A nanobody against Replication factor A protein 3

The target is Replication factor A protein 3 from Agaricomycetes: MSDNLSTRVNSHRLPNFIGRVVRLVGKTLKIEGKIATLEASDQGQVKVVLPEGQSLKGTFNEILGRVIDDTTIELMVGIDLGSNLDMQLVDDMVELTFKRRFKNMFS

The starting nanobody, numbered sequentially along its chain: QVQLQESGGGLVQAGGSLRLSCAASGSSLINYFLGWYRQAPGKQRELVAVIRDDDLFYADSVKGRFTISRDNAKNTVYLQMDSLRPEDTAVYYCNAVKESGIFNYYWGQGTQVTVSS

The predicted pose of the binder on its target:
Amino acid sequence: MSDNLSTRVNSHRLPNFIGRVVRLVGKTLKIEGKIATLEASDQGQVKVVLPEGQSLKGTFNEILGRVIDDTTIELMVGIDLGSNLDMQLVDDMVELTFKRRFKNMFS
Amino acid sequence: QVQLQESGGGLVQAGGSLRLSCAASGSSLINYFLGWYRQAPGKQRELVAVIRDDDLFYADSVKGRFTISRDNAKNTVYLQMDSLRPEDTAVYYCNAVKESGIFNYYWGQGTQVTVSS
């Protein structure tokens, strides 16, 4: 199993990953100073701490970062995903990656 | 650049069967989540089934009646629908999501399935 890769998460799963590096897709709602507020694929709000000299350019962004508390990610890399994204589909895919009911996975 | 084209929809009596096909062009479907969604008038879109490699997922409403499969040589994914019910009436959409980036996805245009009593 590839448990060592950065895991894709939504907002309600963040508390399970405190201290770990994750990937999260979100819609940027506002940026105030060094804090961006995003709406994740499951509609929960996530705060993203922006290092000096970094900002989020897109309406939708993928965040690679370290989870520092239940609702906050410290940004490492941001990827601009543009202005139109099917967030229900994204959330379906996130949740599928946590299911252990696919055939030929361990039973 | 993946293009998806569904076929196999139509009108069928309750208890009957249909096989939907979704042919892909532009790229191989290896390394994609391949799935079927459906949407009936006035309802939200519903995930029906997903296949990734040999891993399968089915919505509870279709377990035991529907089977998703794929043929990599033909770059095609299938949905075998048996024991059809009027409540299965919907437009069925094929969907492909790249495993490495869940924001890279493609939709087909849909195929109508109508199940009459």

All structures and binding effects described here are inferred by computation, not observed in experiments.

Step 1. V97P, in the binder's CDR3, is predicted to be severely damaging. The valine rests against the target's helical residues L89 and M93, and with proline the complex has no reliable pose. Proline removes a backbone NH and restricts the chain, so it probably distorts the base of the loop where it meets this hydrophobic patch.

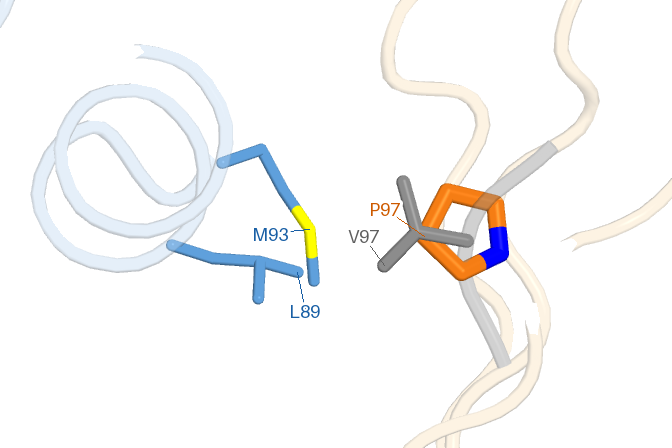
V97P beside target L89 and M93, with the old side chain in gray, the new one in orange and target residues in blue. The close-ups each come from a single predicted structure, whose polar contacts are dashed; the text follows the consensus of the predictions, so the two can differ.

Step 2. N95G, at the start of CDR3, gives a much poorer predicted binder. The asparagine lies against target L89, whereas glycine makes no lasting contact. Further along the loop, binder I102 leaves target R8 and V90, and the backbone hydrogen bond from binder S100 to R8 gives way to bonds from E99 and G101. A flexible glycine may support the loop less well.

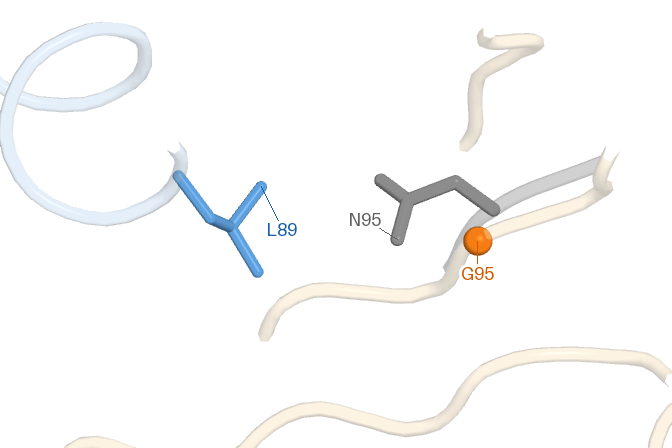
N95G with target L89.

Step 3. D55T in CDR2 and E99R in CDR3 together leave the predicted ranking about level. Binder position 55 keeps target F102 and trades M105 for R101. Binder E99 only grazes target R8, while the arginine forms a backbone-to-backbone hydrogen bond with target S107. Other contacts come and go, including the loss of binder F33 on target M93, so gains and losses may cancel. The starting design remains the running best.

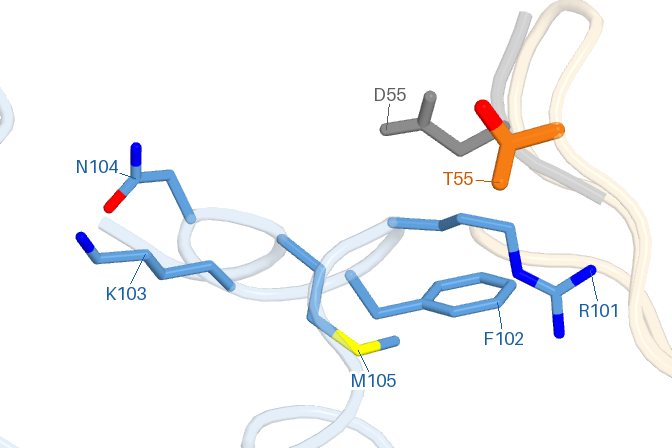
D55T with target residues R101 to M105.

Step 4. S100W, in CDR3, is predicted to be tolerated, without gain. The serine's backbone hydrogen bond to target R8 disappears, and the tryptophan merely brushes that residue. Binder N95 also loses target L89, and binder F103 loses E62 and L85. The large ring seems to find no pocket, and the lost contacts appear dispensable here.

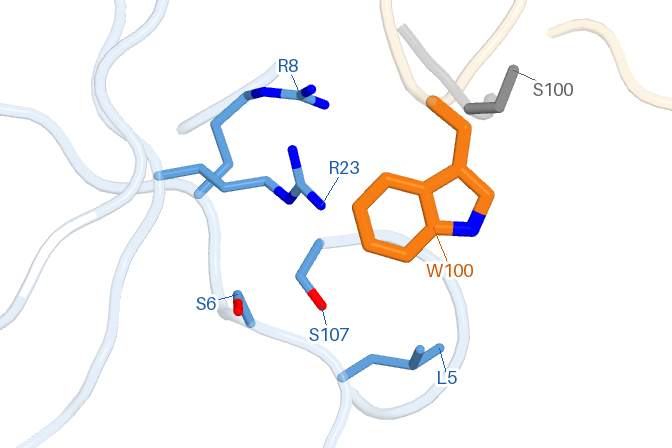
S100W with target L5, S6, R8, R23 and S107.

Step 5. The CDR3 pair I102M and F103D brings a large predicted loss. In the running best, the isoleucine contacts target R8, V90 and M93, and the phenylalanine contacts E62, L81 and L85. The variant cannot be placed with confidence. An aspartate among leucines and close to a glutamate is a plausible cause, but its effect cannot be separated from the methionine's.

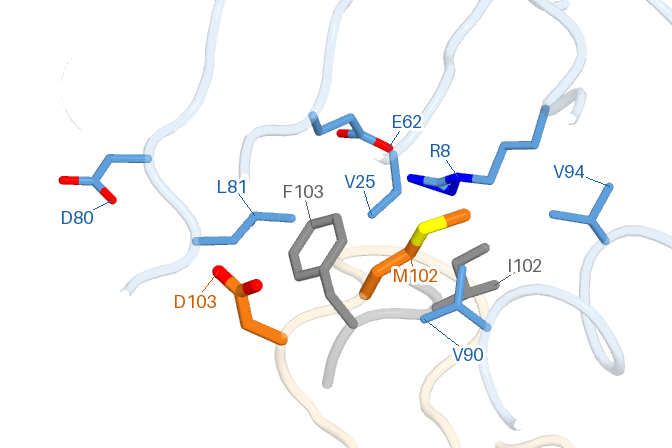
I102M and F103D laid onto the earlier pose, near target R8, E62, L81 and V90.

Step 6. With Y105M in CDR3, the design falls far behind in the prediction. The tyrosine lies across target L85, D86 and L89 and hydrogen-bonds to the backbone of D86, while the methionine variant yields no dependable pose. Methionine is hydrophobic but has neither the flat ring nor the hydroxyl, which suggests that this site needs more than a greasy side chain.

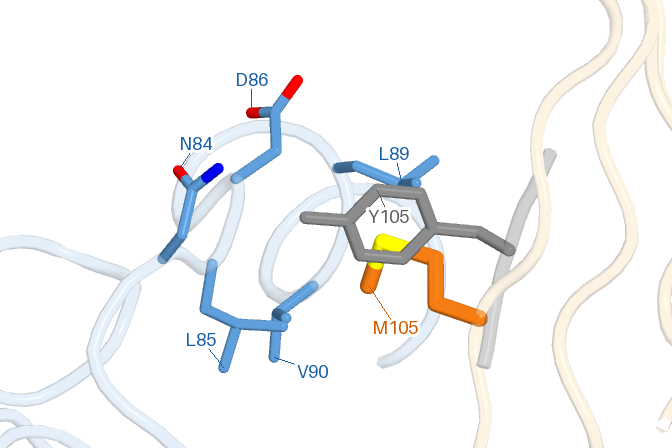
Y105M with target N84, L85, D86, L89 and V90.

Step 7. F103L makes little difference to predicted binding. The leucine gives up the phenylalanine's contacts with target E62, L81 and L85 and settles on V90, while binder I102 loses R8, V90 and M93. This part of CDR3 can apparently pack in more than one way, and an aromatic ring at position 103 is not essential in this design.

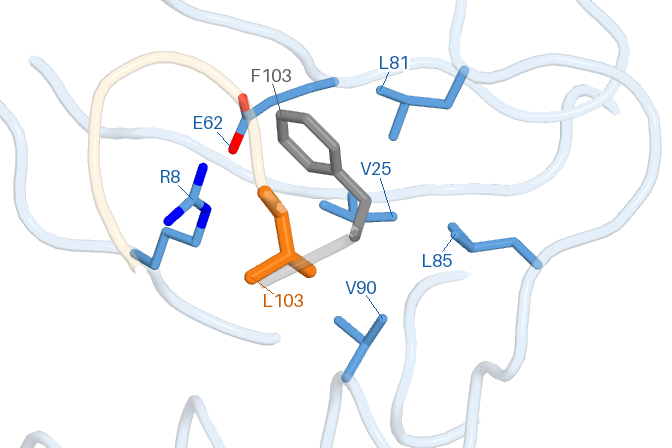
F103L with target R8, V25, E62, L81, L85 and V90.

Step 8. D54G, in CDR2, is neutral in the prediction. Neither aspartate nor glycine keeps a steady contact with the target. Binder W107, far from the substitution, gains a hydrogen bond to target D86, but the ranking does not benefit.

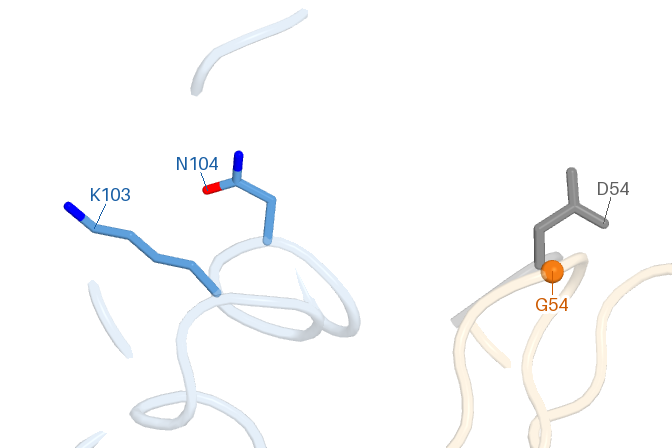
D54G with target K103 and N104.

Step 9. D54S is also predicted to be tolerated. The serine makes no lasting contact either, so binder position 54 seems to contribute little whether it is charged, polar or without a side chain. The running best is still the starting design.

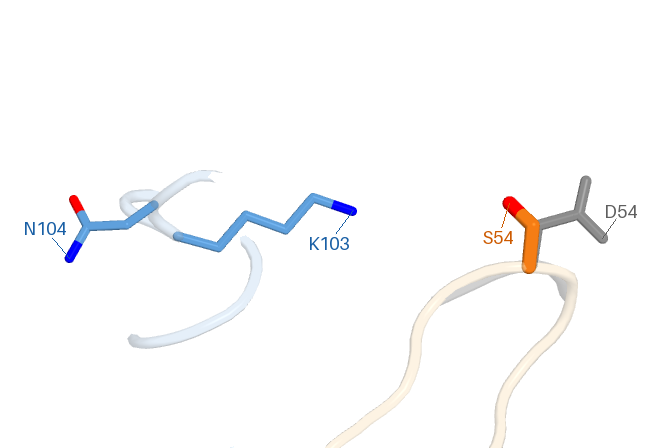
D54S with target K103 and N104.

Step 10. Combining F103M and Y105F produces a far poorer predicted binder. The methionine moves from the phenylalanine's site at target E62, L81 and L85 onto R8 and V90, and binder I102 shifts to target I79. At binder position 105, the ring keeps target L85 and L89 and adds V90, but loses D86 and the hydrogen bond to its backbone. Because step 7 tolerates a similar move at position 103, the missing hydroxyl is the likelier cause, though this pair does not isolate it.

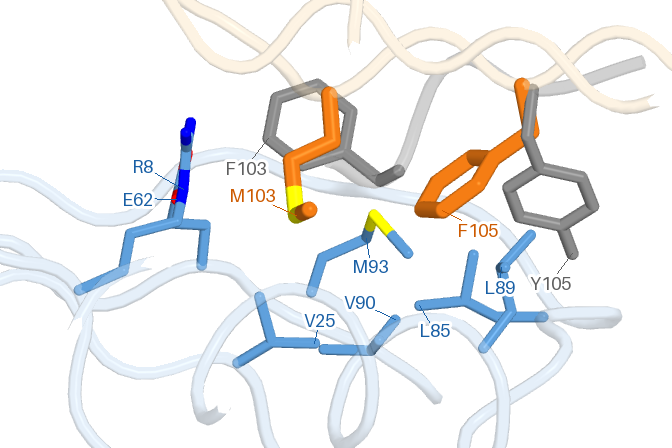
F103M and Y105F near target R8, E62, L85, L89 and V90.

Step 11. G101W with Y105K, both in CDR3, ranks much lower in the prediction. The glycine has only a glancing contact with target R8, the tyrosine holds L85, D86 and L89, and no credible pose survives their replacement. Lysine brings a charge to a leucine-rich surface, and tryptophan may crowd the loop. Either could be responsible.

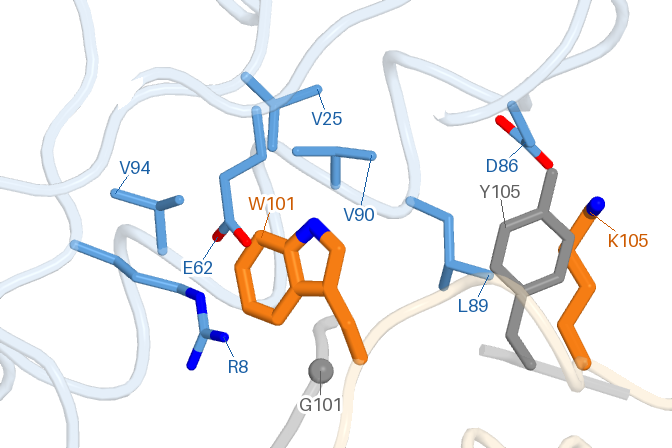
G101W and Y105K near target R8, E62, D86, L89 and V90.

Step 12. G101A is predicted to be advantageous and becomes the running best. Like glycine, the alanine hardly reaches target R8. Elsewhere, binder F33 in CDR1 gains target L96 and binder N95 loses L89. These contacts do not explain the gain, although the methyl group may steady the loop by limiting its backbone freedom.

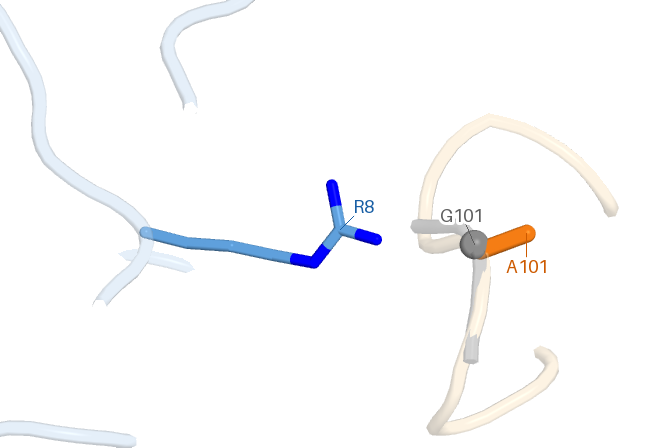
G101A with target R8.

Step 13. Y105L, made on the G101A design, is a large predicted loss. The leucine keeps only target L89, giving up L85, D86 and the hydrogen bond. Binder N95 regains L89 without making up for it. As with methionine in step 6, a hydrophobic side chain alone seems unable to span this site as tyrosine does.

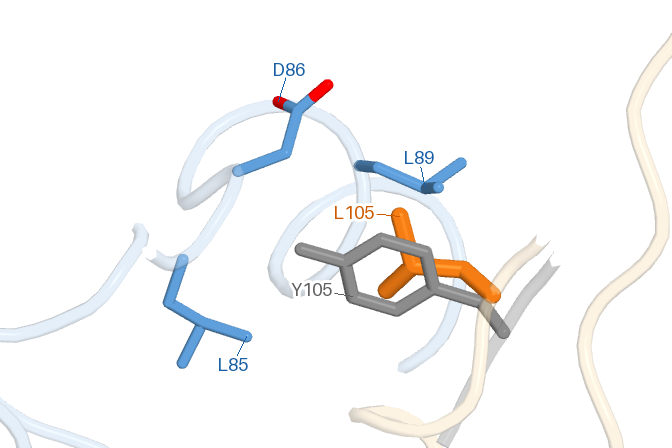
Y105L with target L85, D86 and L89.

Step 14. R52I in CDR2 and I102P in CDR3 together come out ahead in the prediction, and both are carried into the new running best. The pose shifts. The arginine has no steady contact, whereas the isoleucine nestles against target L96 and R100. Binder D53 forms a salt bridge with that R100, and binder F57 also leans on it. Replacing a positive charge with a hydrophobic group plausibly lets CDR2 approach this basic end of the helix. The proline leaves the old isoleucine's site at target R8, V90 and M93 for I79, and binder F103 takes over the vacated site. Binder Y37 and S100 lose their hydrogen bonds to target D92 and R8, and binder F33 loses L96. Neither substitution is tested alone, so the gain belongs to the pair.

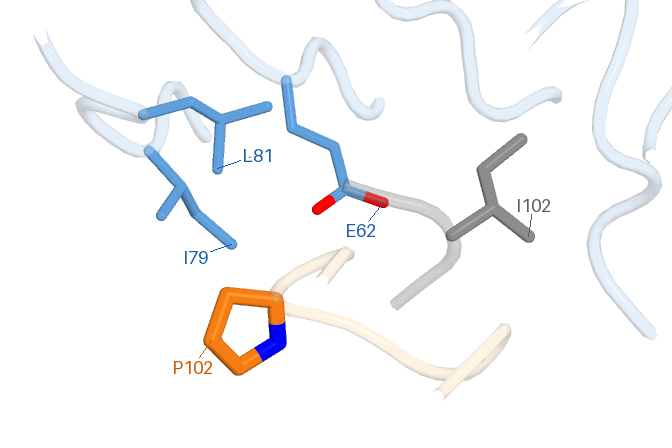
I102P with target E62, I79 and L81, with the old binder laid onto the new pose.

Step 15. D55S with F103V is predicted to be strongly damaging. In the running best, binder D55 touches target R100 and forms a salt bridge with K103, while binder F103 covers target R8, V90 and M93 and bonds to E62 through its backbone. The variant docks differently, with the serine out of steady contact and the valine at target E74 and M76. Weakening both loops at once may release the pose, but the share of each substitution is unknown.

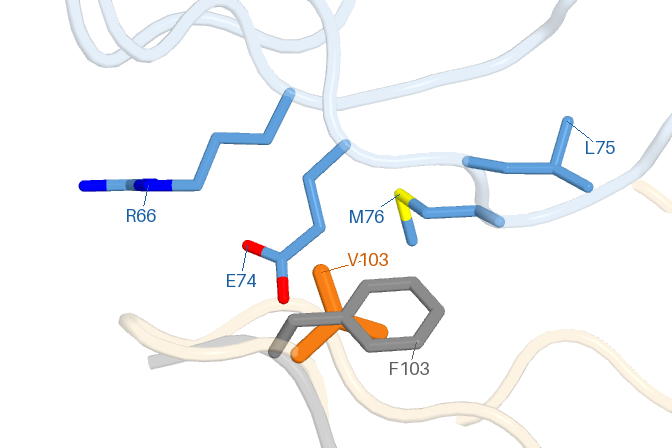
F103V with target R66, E74, L75 and M76, with the old binder laid onto the new pose.

Step 16. A101T leaves predicted binding essentially unchanged and is not kept. The alanine sits just within reach of target R8, R23, E62 and I79. The threonine adds a hydrogen bond to R23, and binder S100 recovers its backbone bond to target R8. Polar bonds at this edge may do little more than replace bonds to water.

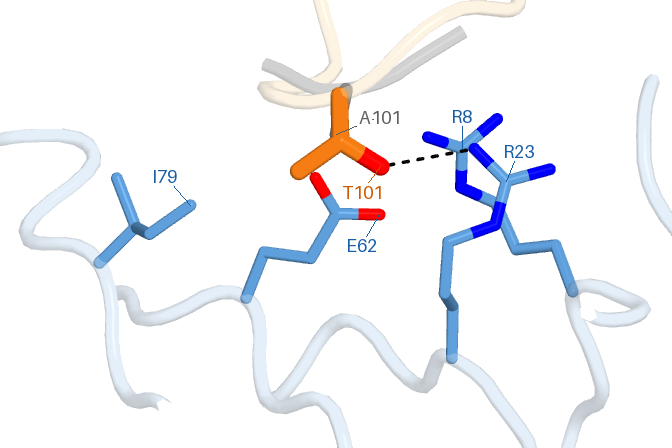
A101T with target R8, R23, E62 and I79.

The best design overall comes from step 14 and carries R52I, G101A and I102P. It is a far better predicted binder than the start, with a confidently modelled interface. Its sequence is: QVQLQESGGGLVQAGGSLRLSCAASGSSLINYFLGWYRQAPGKQRELVAVIIDDDLFYADSVKGRFTISRDNAKNTVYLQMDSLRPEDTAVYYCNAVKESAPFNYYWGQGTQVTVSS

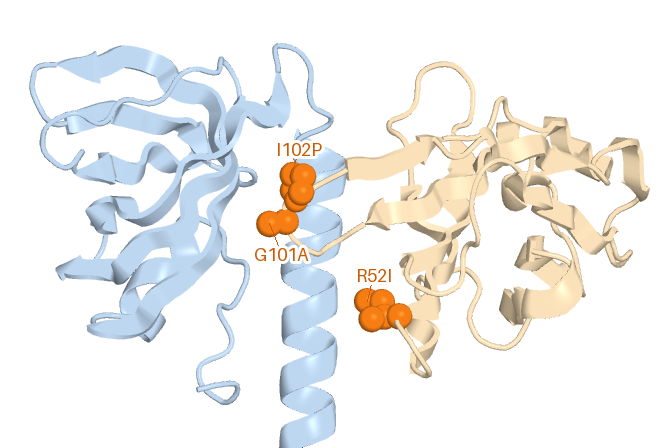
The final complex, with the target in pale blue, the binder in pale orange and the side chains that differ from the start as orange spheres.

The predictions favor a binder that covers the hydrophobic helical face formed by target L89, V90, M93 and L96. Binder V97 and F103 supply this cover from CDR3, joined by F33, V50, I52 and F57 and the framework's Y37, L47 and W107, though many of these are never varied. The clearest preference is tyrosine at binder position 105, with its ring on target L85 and L89 and a hydrogen bond to the backbone of D86. Every variant that replaces it ranks far lower.

Around this core, the modelled interface pairs opposite charges: binder R45 with target D86, binder E99 with target R8, and binder D53 and D55 with target R100 and K103. The predictions favor alanine or threonine at binder position 101, and isoleucine at 52 together with proline at 102. Position 103 appears to suit a sizeable hydrophobic residue, with leucine tolerated in the starting design, where positions 54 and 100 also accept changes without benefit. They disfavor glycine at binder position 95 and proline at 97, and, on evidence from paired substitutions only, aspartate, methionine or valine at 103 and tryptophan at 101.